The target is a DUF433 domain-containing protein from a Verrucomicrobiota bacterium, possibly just one domain of it. The site is a mostly helical surface with a neighboring loop, mixing hydrophobic and charged side chains.

Target sequence: MQVVEPITHIRRDERGVAWIDDSNTKVIEVAMDHVAYGWNAQEIHAAHPHLSLGAIHAALSYYHDHKVQLDEQMERQLENYRKLRAEAPGQLKRESLEKRLGAK

The binder is a nanobody of 118 residues, and every mutation is made in it. Both chains are numbered sequentially, with no antibody numbering scheme.

Starting design: EVQLQESGGGLVQAGGSLRLSCAASGSKPRPLDMGWYRQAPGKQREVVAVISIFRRTKYVDSVKGRFTISRDNAKNTVYLQMNSLKPEDTAVYYCNVFFLSVDDFEEWGKGTLVTVSS

Here is the predicted structure of the unmutated complex.
């Protein structure tokens, strides 16, 4: 009998949010880098050196296995950003934008 | 430093088709939203169509069923396929992009004229 070895590194909290190890980094942060920059795992690692390459691959695997759900989640976050942008055009700073989309 | 290069405008008879394209060169992240706006003489600029990085689309009612927006994320390029063109579609069409960048949140193209003759 073969034992299925689970993919490590991915943890879900009580609200169902997927996290990478104990790194305080969510799967969707890695997924957004992948989508927004077209980065592969090595390129993501260069931007997030605190994450192991194995953890990044696990996050990308998790993203692609849950792509419909996670894309919709990221789209909802973008919609919230669009509301803020429309209410205060030209007041958002570039640092604030990166913080709101990457730091959740 | 992001440059928008629009193409595909021109003169066309009513009922005809045009395909606009706009490439966002100079890089950084891919634009989160890409879109087309238009401005007819004496009128305010209005949205025509917008597409998100996840390809969710929105259109102004007057173009639904006739215009199709699409994007190629690898090329940072947005397209507007305009079918069944009417004289009322005559306007300067502007590409617009919004992206996560350290410098700017939004960029506009210089515009491309579309003229639809009856």
């Amino acid at each position: 009998m073969q034992v299925v070895e689970p993919i490590t590194h991915i943890r879900r909290d009580e609200r169902g949010v997927a996290w990478i190890d104990d790194s305080n980094t969510k799967v969707i942060e890695v997924a957004m880098d992948h989508v927004a920059y077209g980065w592969n795992a090595q390129e993501i690692h260069a931007a997030h050196p605190h994450l192991s390459l194995g953890a990044i691959h696990a996050a990308l695997s998790y993203y692609h296995d849950h792509k419909v759900q996670l894309d919709e989640q990221m789209e909802r976050q973008l919609e919230n950003y669009r509301k803020l942008r429309a209410e205060a055009p030209g007041q958002l700073k570039r640092e604030s934008l990166e913080k709101r989309l990457g730091a959740k | 430093e992001v440059q928008l290069q629009e193409s595909g405008g021109g003169l066309v008879q009513a009922g005809g088709s045009l395909r606009l394209s706009c490439a966002a060169s100079g890089s950084k992240p891919r634009p989160l939203d890409m879109g087309w706006y238009r401005q007819a003489p004496g009128k305010q600029r209005e949205v025509v169509a917008v597409i998100s990085i996840f390809r969710r689309t929105k259109y102004v009612d007057s173009v639904k069923g006739r215009f199709t927006i699409s994007r190629d994320n690898a090329k940072n390029t947005v397209y507007l396929q305009m079918n069944s063109l009417k004289p009322e579609d005559t306007a300067v069409y502007y590409c617009n992009v919004f992206f996560l960048s350290v410098d700017d949140f939004e960029e506009w193209g210089k515009g491309t004229l579309v003229t639809v003759s009856s």

All the complexes here are computer models, and the outcomes are predictions, not measurements.

Trial 1. Is D33E/L100Q predicted to damage binding? In the starting design, Asp33 of CDR1 forms a salt bridge with target Arg82, and Leu100 of CDR3 rests on target Leu97 and Leu101.

Result: It is, severely, and the start remains the running best. The variant has no reliable pose. Polar glutamine may suit the two leucines poorly, though the longer acid at 33 could share the blame.

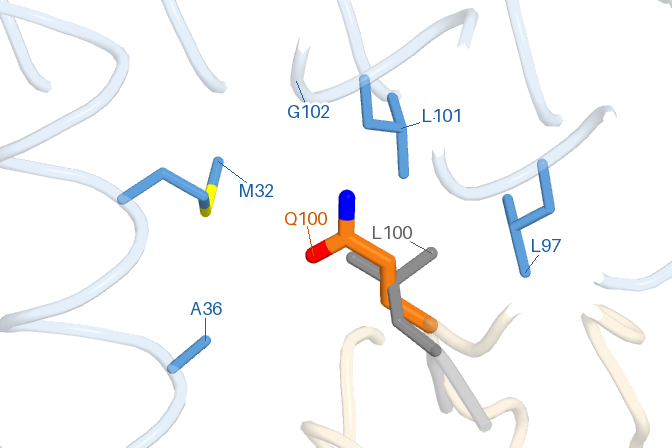
L100Q, overlaid on the earlier pose near target Leu97 and Leu101, with the old side chain gray, the new one orange and target residues blue. Throughout, dashed lines are the polar contacts of just the one model drawn; the description keeps to bonds found in a majority of the models.

Trial 2. Is the interaction likely to be reinforced by D33L/L100Y? The same salt bridge and leucine contacts are at stake.

Result: Yes, likely reinforced, and this becomes the running best. The pose shifts. Leu33 lies against target Leu78 and Arg82, while Tyr100 spreads over target Met32, Ala36, Tyr37, Leu97 and Glu98. Binder Asp104 gains hydrogen bonds to target Tyr81 and Arg85. Broader packing seems to outweigh the lost salt bridge, but neither mutation can be credited alone.

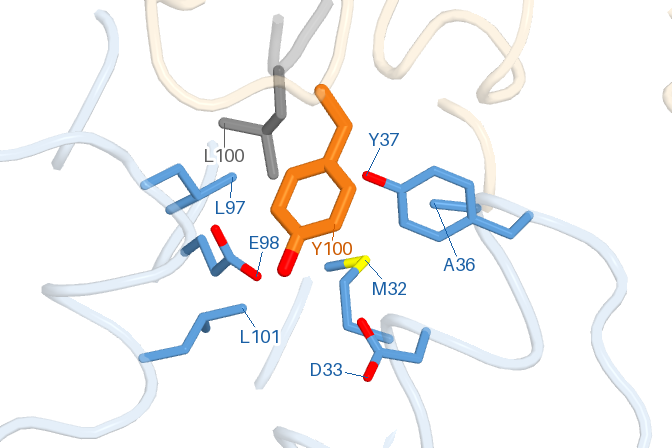
L100Y among target Met32, Ala36, Tyr37, Leu97 and Glu98.

Trial 3. How is predicted binding affected by S52N/R56F? In CDR2, Ser52 hydrogen-bonds to target Glu75, and Arg56 leans on the same residue.

Result: Very negatively, so both are dropped. No dependable complex emerges. Asparagine may not fit where the small serine does, or the phenyl ring may sit badly beside the acid.

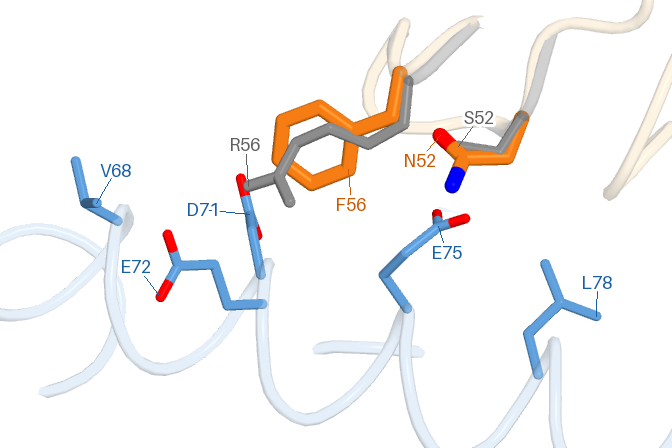
S52N/R56F, overlaid on the earlier pose near target Asp71, Glu72 and Glu75.

Trial 4. Should R56V/K58F/E106D keep, gain or lose binding? Binder Arg56 touches target Glu75, Lys58 only grazes target Glu79, and Glu106 has no lasting contact in the current pose.

Result: It is likely to gain, and all three are carried forward. The pose moves again. Val56 still meets target Glu75, Phe58 lies on target Arg82, and Asp106 forms a hydrogen bond to target Tyr81 and a salt bridge with Arg85. Aromatic rings pack well on arginine, and the shorter acid may be better placed, though their contributions cannot be separated.

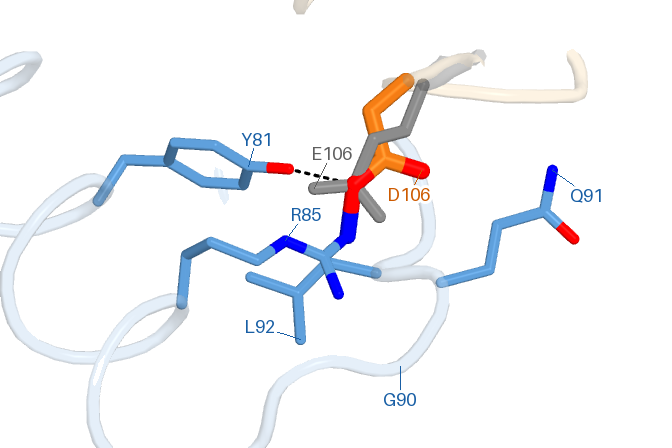
E106D near target Tyr81 and Arg85, with the old binder overlaid on the new pose.

Trial 5. Is P29A/D103G predicted to bind worse than the running best? Binder Pro29 sits against target Tyr37, and Asp103 brushes target Arg94.

Result: No, they are comparable, and the running best stays. Ala29 and Gly103 keep those same contacts, which suggests that neither the proline ring nor this charge is essential.

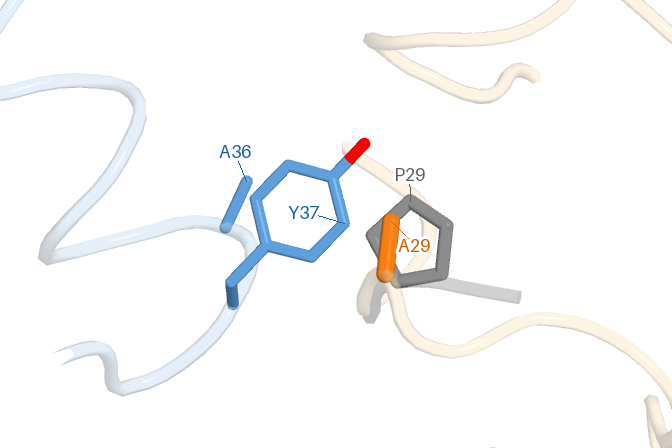
P29A beside target Ala36 and Tyr37.

Trial 6. Is P29A/D104G expected to damage binding? Binder Pro29 contacts target Tyr37, while Asp104 by now has no consistent partner.

Result: It isn't; predicted binding is stable, and the pair is not adopted. Ala29 again reaches target Tyr37, and Gly104 skims target Arg94. Removing a largely idle side chain apparently costs little.

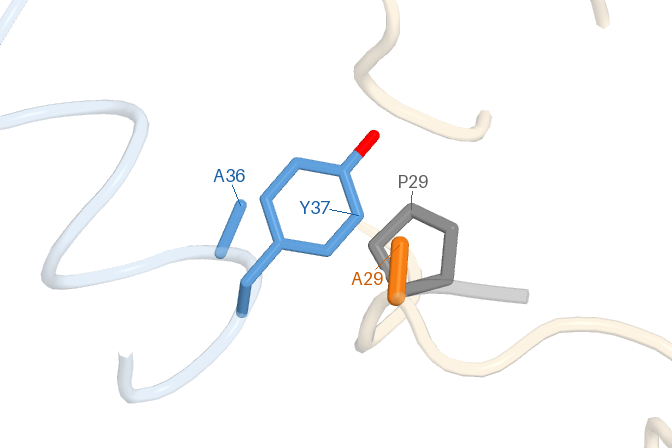
P29A with target Ala36 and Tyr37.

Trial 7. Is the interaction likely to be reinforced by L33P/D106S? Binder Leu33 now covers target Leu78 and Tyr81, and Asp106 bonds to target Tyr81 and Arg85.

Result: No, likely much undermined, and the variant is discarded. It finds no trustworthy pose. Proline may distort the end of CDR1, and serine cannot supply a salt bridge.

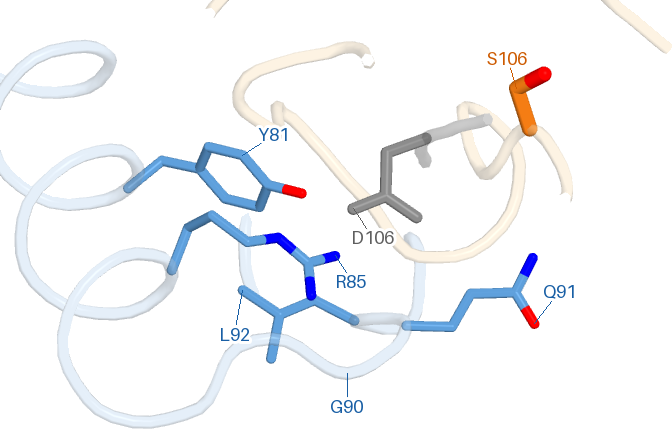
D106S, overlaid on the earlier pose near target Tyr81 and Arg85.

Trial 8. How does modeled binding respond to F54P/F58L/D106E? Binder Phe54 nestles among target Val35, Asp71, Met74, Glu75 and Leu78. Phe58 lies on target Arg82, and Asp106 holds target Tyr81 and Arg85.

Result: Very negatively, leaving the running best in place. The model settles on no convincing arrangement. Losing the well-surrounded Phe54 ring is a plausible cause, but three contacts change at once.

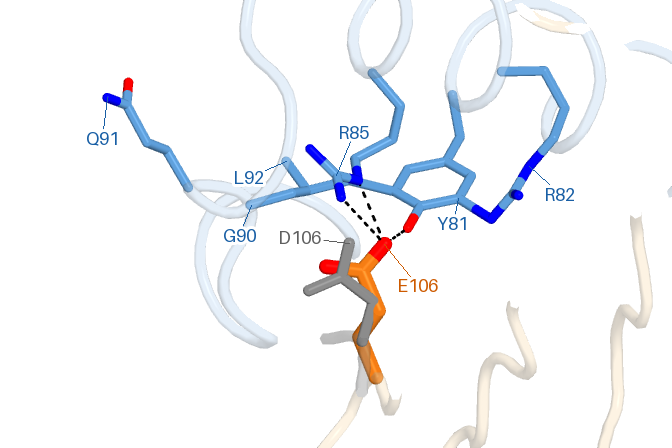
D106E near target Tyr81, Arg82 and Arg85.

Trial 9. Is L33E/V50Y expected to keep, gain or lose binding? Binder Leu33 rests on target Leu78 and Tyr81, and Val50 touches target Arg82.

Result: It is likely to lose binding, and is set aside. Glu33 makes salt bridges with target Arg82 and Arg85, and Tyr50 contacts Arg82. However, the pose shifts, Phe58 leaves that arginine, and Asp106 loses its hydrogen bond to target Tyr81. Exposed salt bridges may be poor payment for hydrophobic packing, or the larger Tyr50 may displace its neighbors.

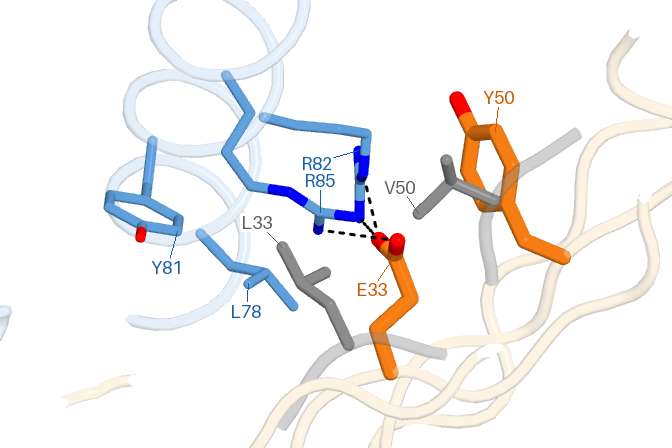
L33E/V50Y facing target Leu78, Tyr81, Arg82 and Arg85.

Trial 10. Is R30K/D103G/F105Y a worse predicted binder than the running best? Binder Arg30 shares a backbone-to-backbone hydrogen bond with target Ala36, Asp103 grazes target Arg94, and Phe105 lies on target Leu92, Arg94 and Leu97.

Result: No, they are about level, so nothing is carried forward. Lys30 preserves the bond, which needs no particular side chain. Gly103 has no regular contact, and Tyr105 retains only target Arg94, suggesting some latitude along this edge.

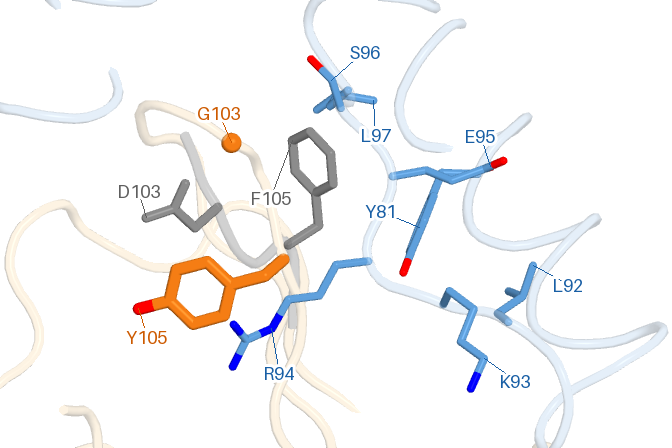
D103G/F105Y near target Leu92, Arg94 and Leu97.

Trial 11. Is I53L/S101F predicted to damage binding? Binder Ile53 touches target Val35, and the backbone of Ser101 hydrogen-bonds to target Arg94.

Result: It is; modeled binding suffers, and the running best stands. Leu53 keeps its contact, but Phe101 loses the hydrogen bond and only skims target Tyr37 and Arg94. Binder Tyr100 also slips off target Ala36, so the bulky ring may be unsettling CDR3, though Leu53 cannot be cleared.

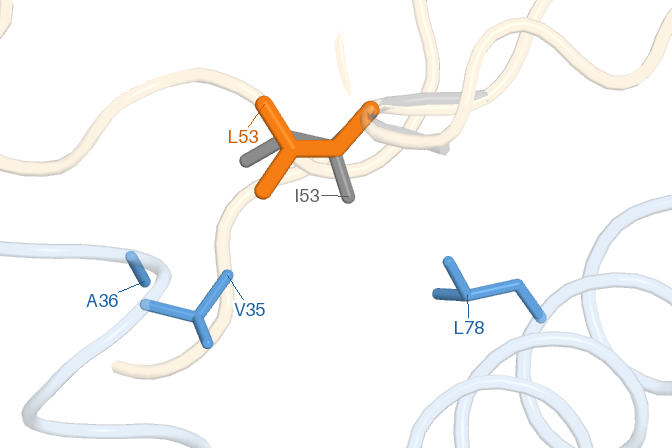
I53L near target Val35, Ala36 and Leu78.

Trial 12. Is the interaction likely to be reinforced by S52K/D106N? Binder Ser52 hydrogen-bonds to target Glu75, and Asp106 pairs with target Tyr81 and Arg85.

Result: No, likely badly undermined, and both are rejected. No credible pose is found. Lysine complements glutamate in charge but may be too long here, while asparagine keeps roughly the shape of aspartate without its charge.

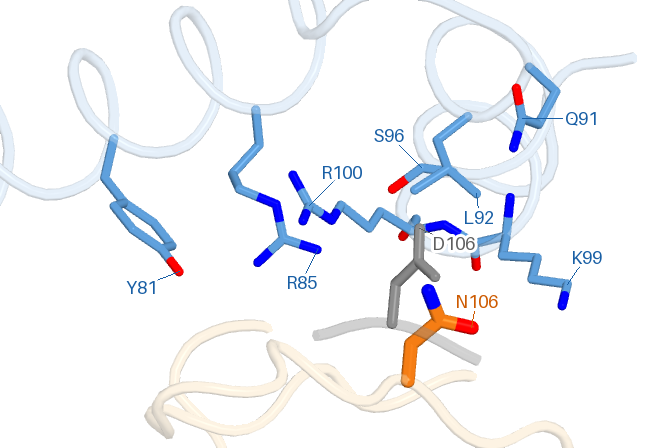
D106N near target Tyr81 and Arg85.

Trial 13. How is computed binding affected by Y100F/D106Y? Binder Tyr100 covers target Met32, Ala36 and Tyr37, with a backbone hydrogen bond to the last. Asp106 engages target Tyr81 and Arg85.

Result: Negatively, so the running best is unchanged. Phe100 holds no stable contact, and Tyr106 merely leans on target Arg85. The missing salt bridge may matter, and the Tyr100 hydroxyl may help seat its ring, but the pair does not isolate either effect.

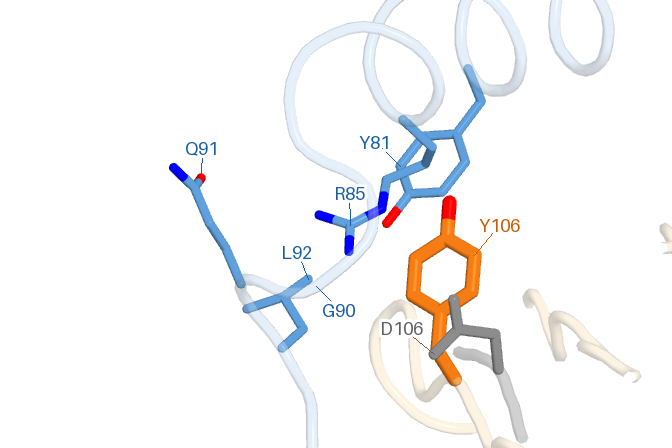
D106Y beside target Tyr81 and Arg85.

Trial 14. Should R30I/F98P keep, gain or lose binding? Binder Arg30 bonds through its backbone to target Ala36, and Phe98 sits against target Leu78, Tyr81 and Leu97.

Result: It is likely to lose a great deal, and is not kept. The complex cannot be modeled with confidence. Proline removes an aromatic contact and may bend the base of CDR3, while branched isoleucine could strain CDR1.

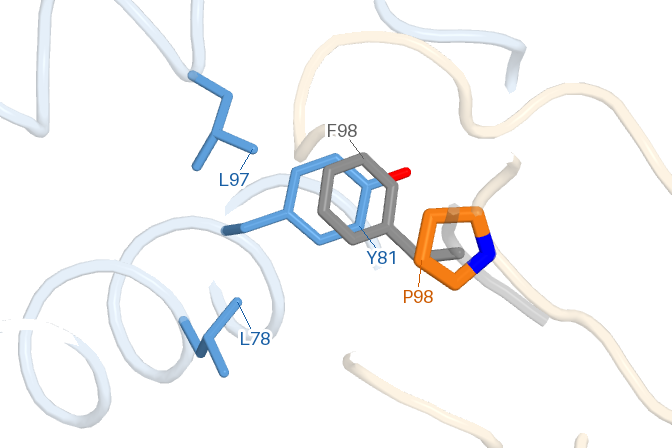
F98P, overlaid on the earlier pose near target Leu78, Tyr81 and Leu97.

Trial 15. Is P29A/R30K expected to bind worse than the running best? Binder Pro29 meets target Tyr37, and Arg30 has its backbone bond to target Ala36.

Result: No, it is predicted to be better, and becomes the running best. Both contacts persist, while binder Leu32 loses touch with target Met32 and Ala36. The contacts do not explain the gain, and each mutation has appeared earlier in combinations that made little difference.

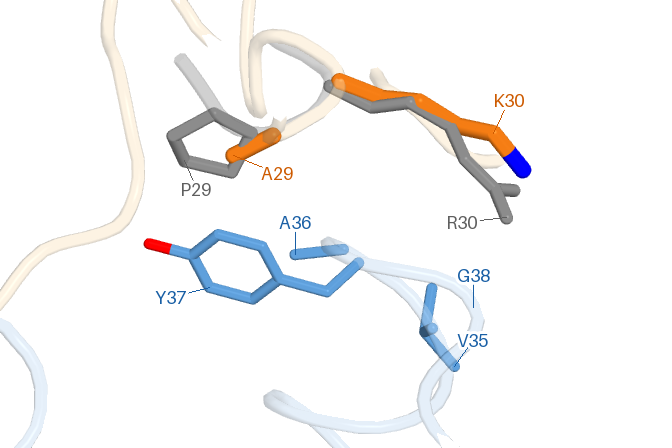
P29A/R30K along target Val35, Ala36 and Tyr37.

Trial 16. Is L33Y/F54V/F58W predicted to damage binding? Binder Leu33 contacts target Leu78, Tyr81 and Arg82. Phe54 fills the patch around target Val35, Met74 and Leu78, and Phe58 rests on target Arg82.

Result: It is, heavily, and the running best holds. No reliable pose remains. Valine probably underfills the Phe54 patch, and two larger rings may crowd target Arg82.

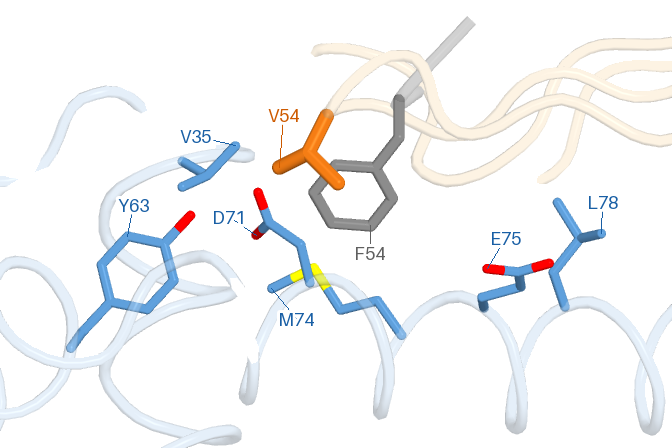
F54V among target Val35, Asp71, Met74, Glu75 and Leu78.

The best design overall comes from trial 15 and carries P29A/R30K/D33L/R56V/K58F/L100Y/E106D. It is predicted to bind far better than the start, with moderate confidence in its modeled interface.

Final design: EVQLQESGGGLVQAGGSLRLSCAASGSKAKPLLMGWYRQAPGKQREVVAVISIFRVTFYVDSVKGRFTISRDNAKNTVYLQMNSLKPEDTAVYYCNVFFYSVDDFDEWGKGTLVTVSS

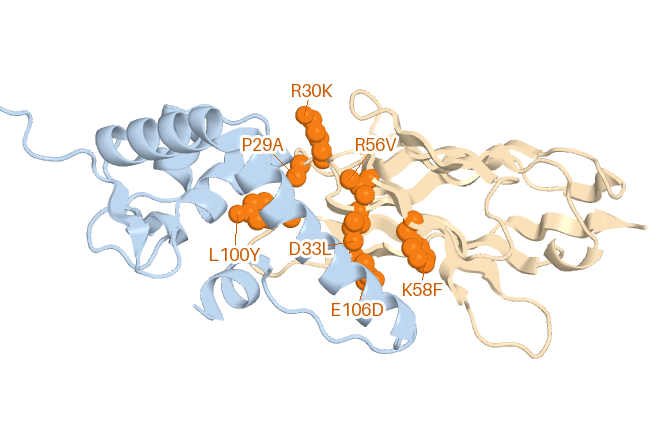
The final complex, with the target pale blue, the binder pale orange and side chains that differ from the start as orange spheres.

What does this target want from a binder? The predictions favor hydrophobic packing across its helices, held by a few polar bonds. On the binder, that means leucine at 33 against target Leu78, Tyr81 and Arg82, and phenylalanines at 54 in the Val35, Met74 and Leu78 patch, at 58 on Arg82 and at 98 on Tyr81. Tyrosine at 100 covers target Met32, Ala36 and Tyr37, and in the final model hydrogen-bonds to target Asp33. The favored polar anchors are a small serine at 52 for target Glu75, an aspartate at 106 for target Arg85, and the backbone of residue 30 for target Ala36. Binder positions 29 and 103 to 105 appear more forgiving.

The predictions argue against prolines at 33, 54 or 98, glutamate at 33, larger residues at 52 or 101, a small one at 54, and loss of the charge at 106. Since every trial changes several residues together, these preferences are inferred from combinations.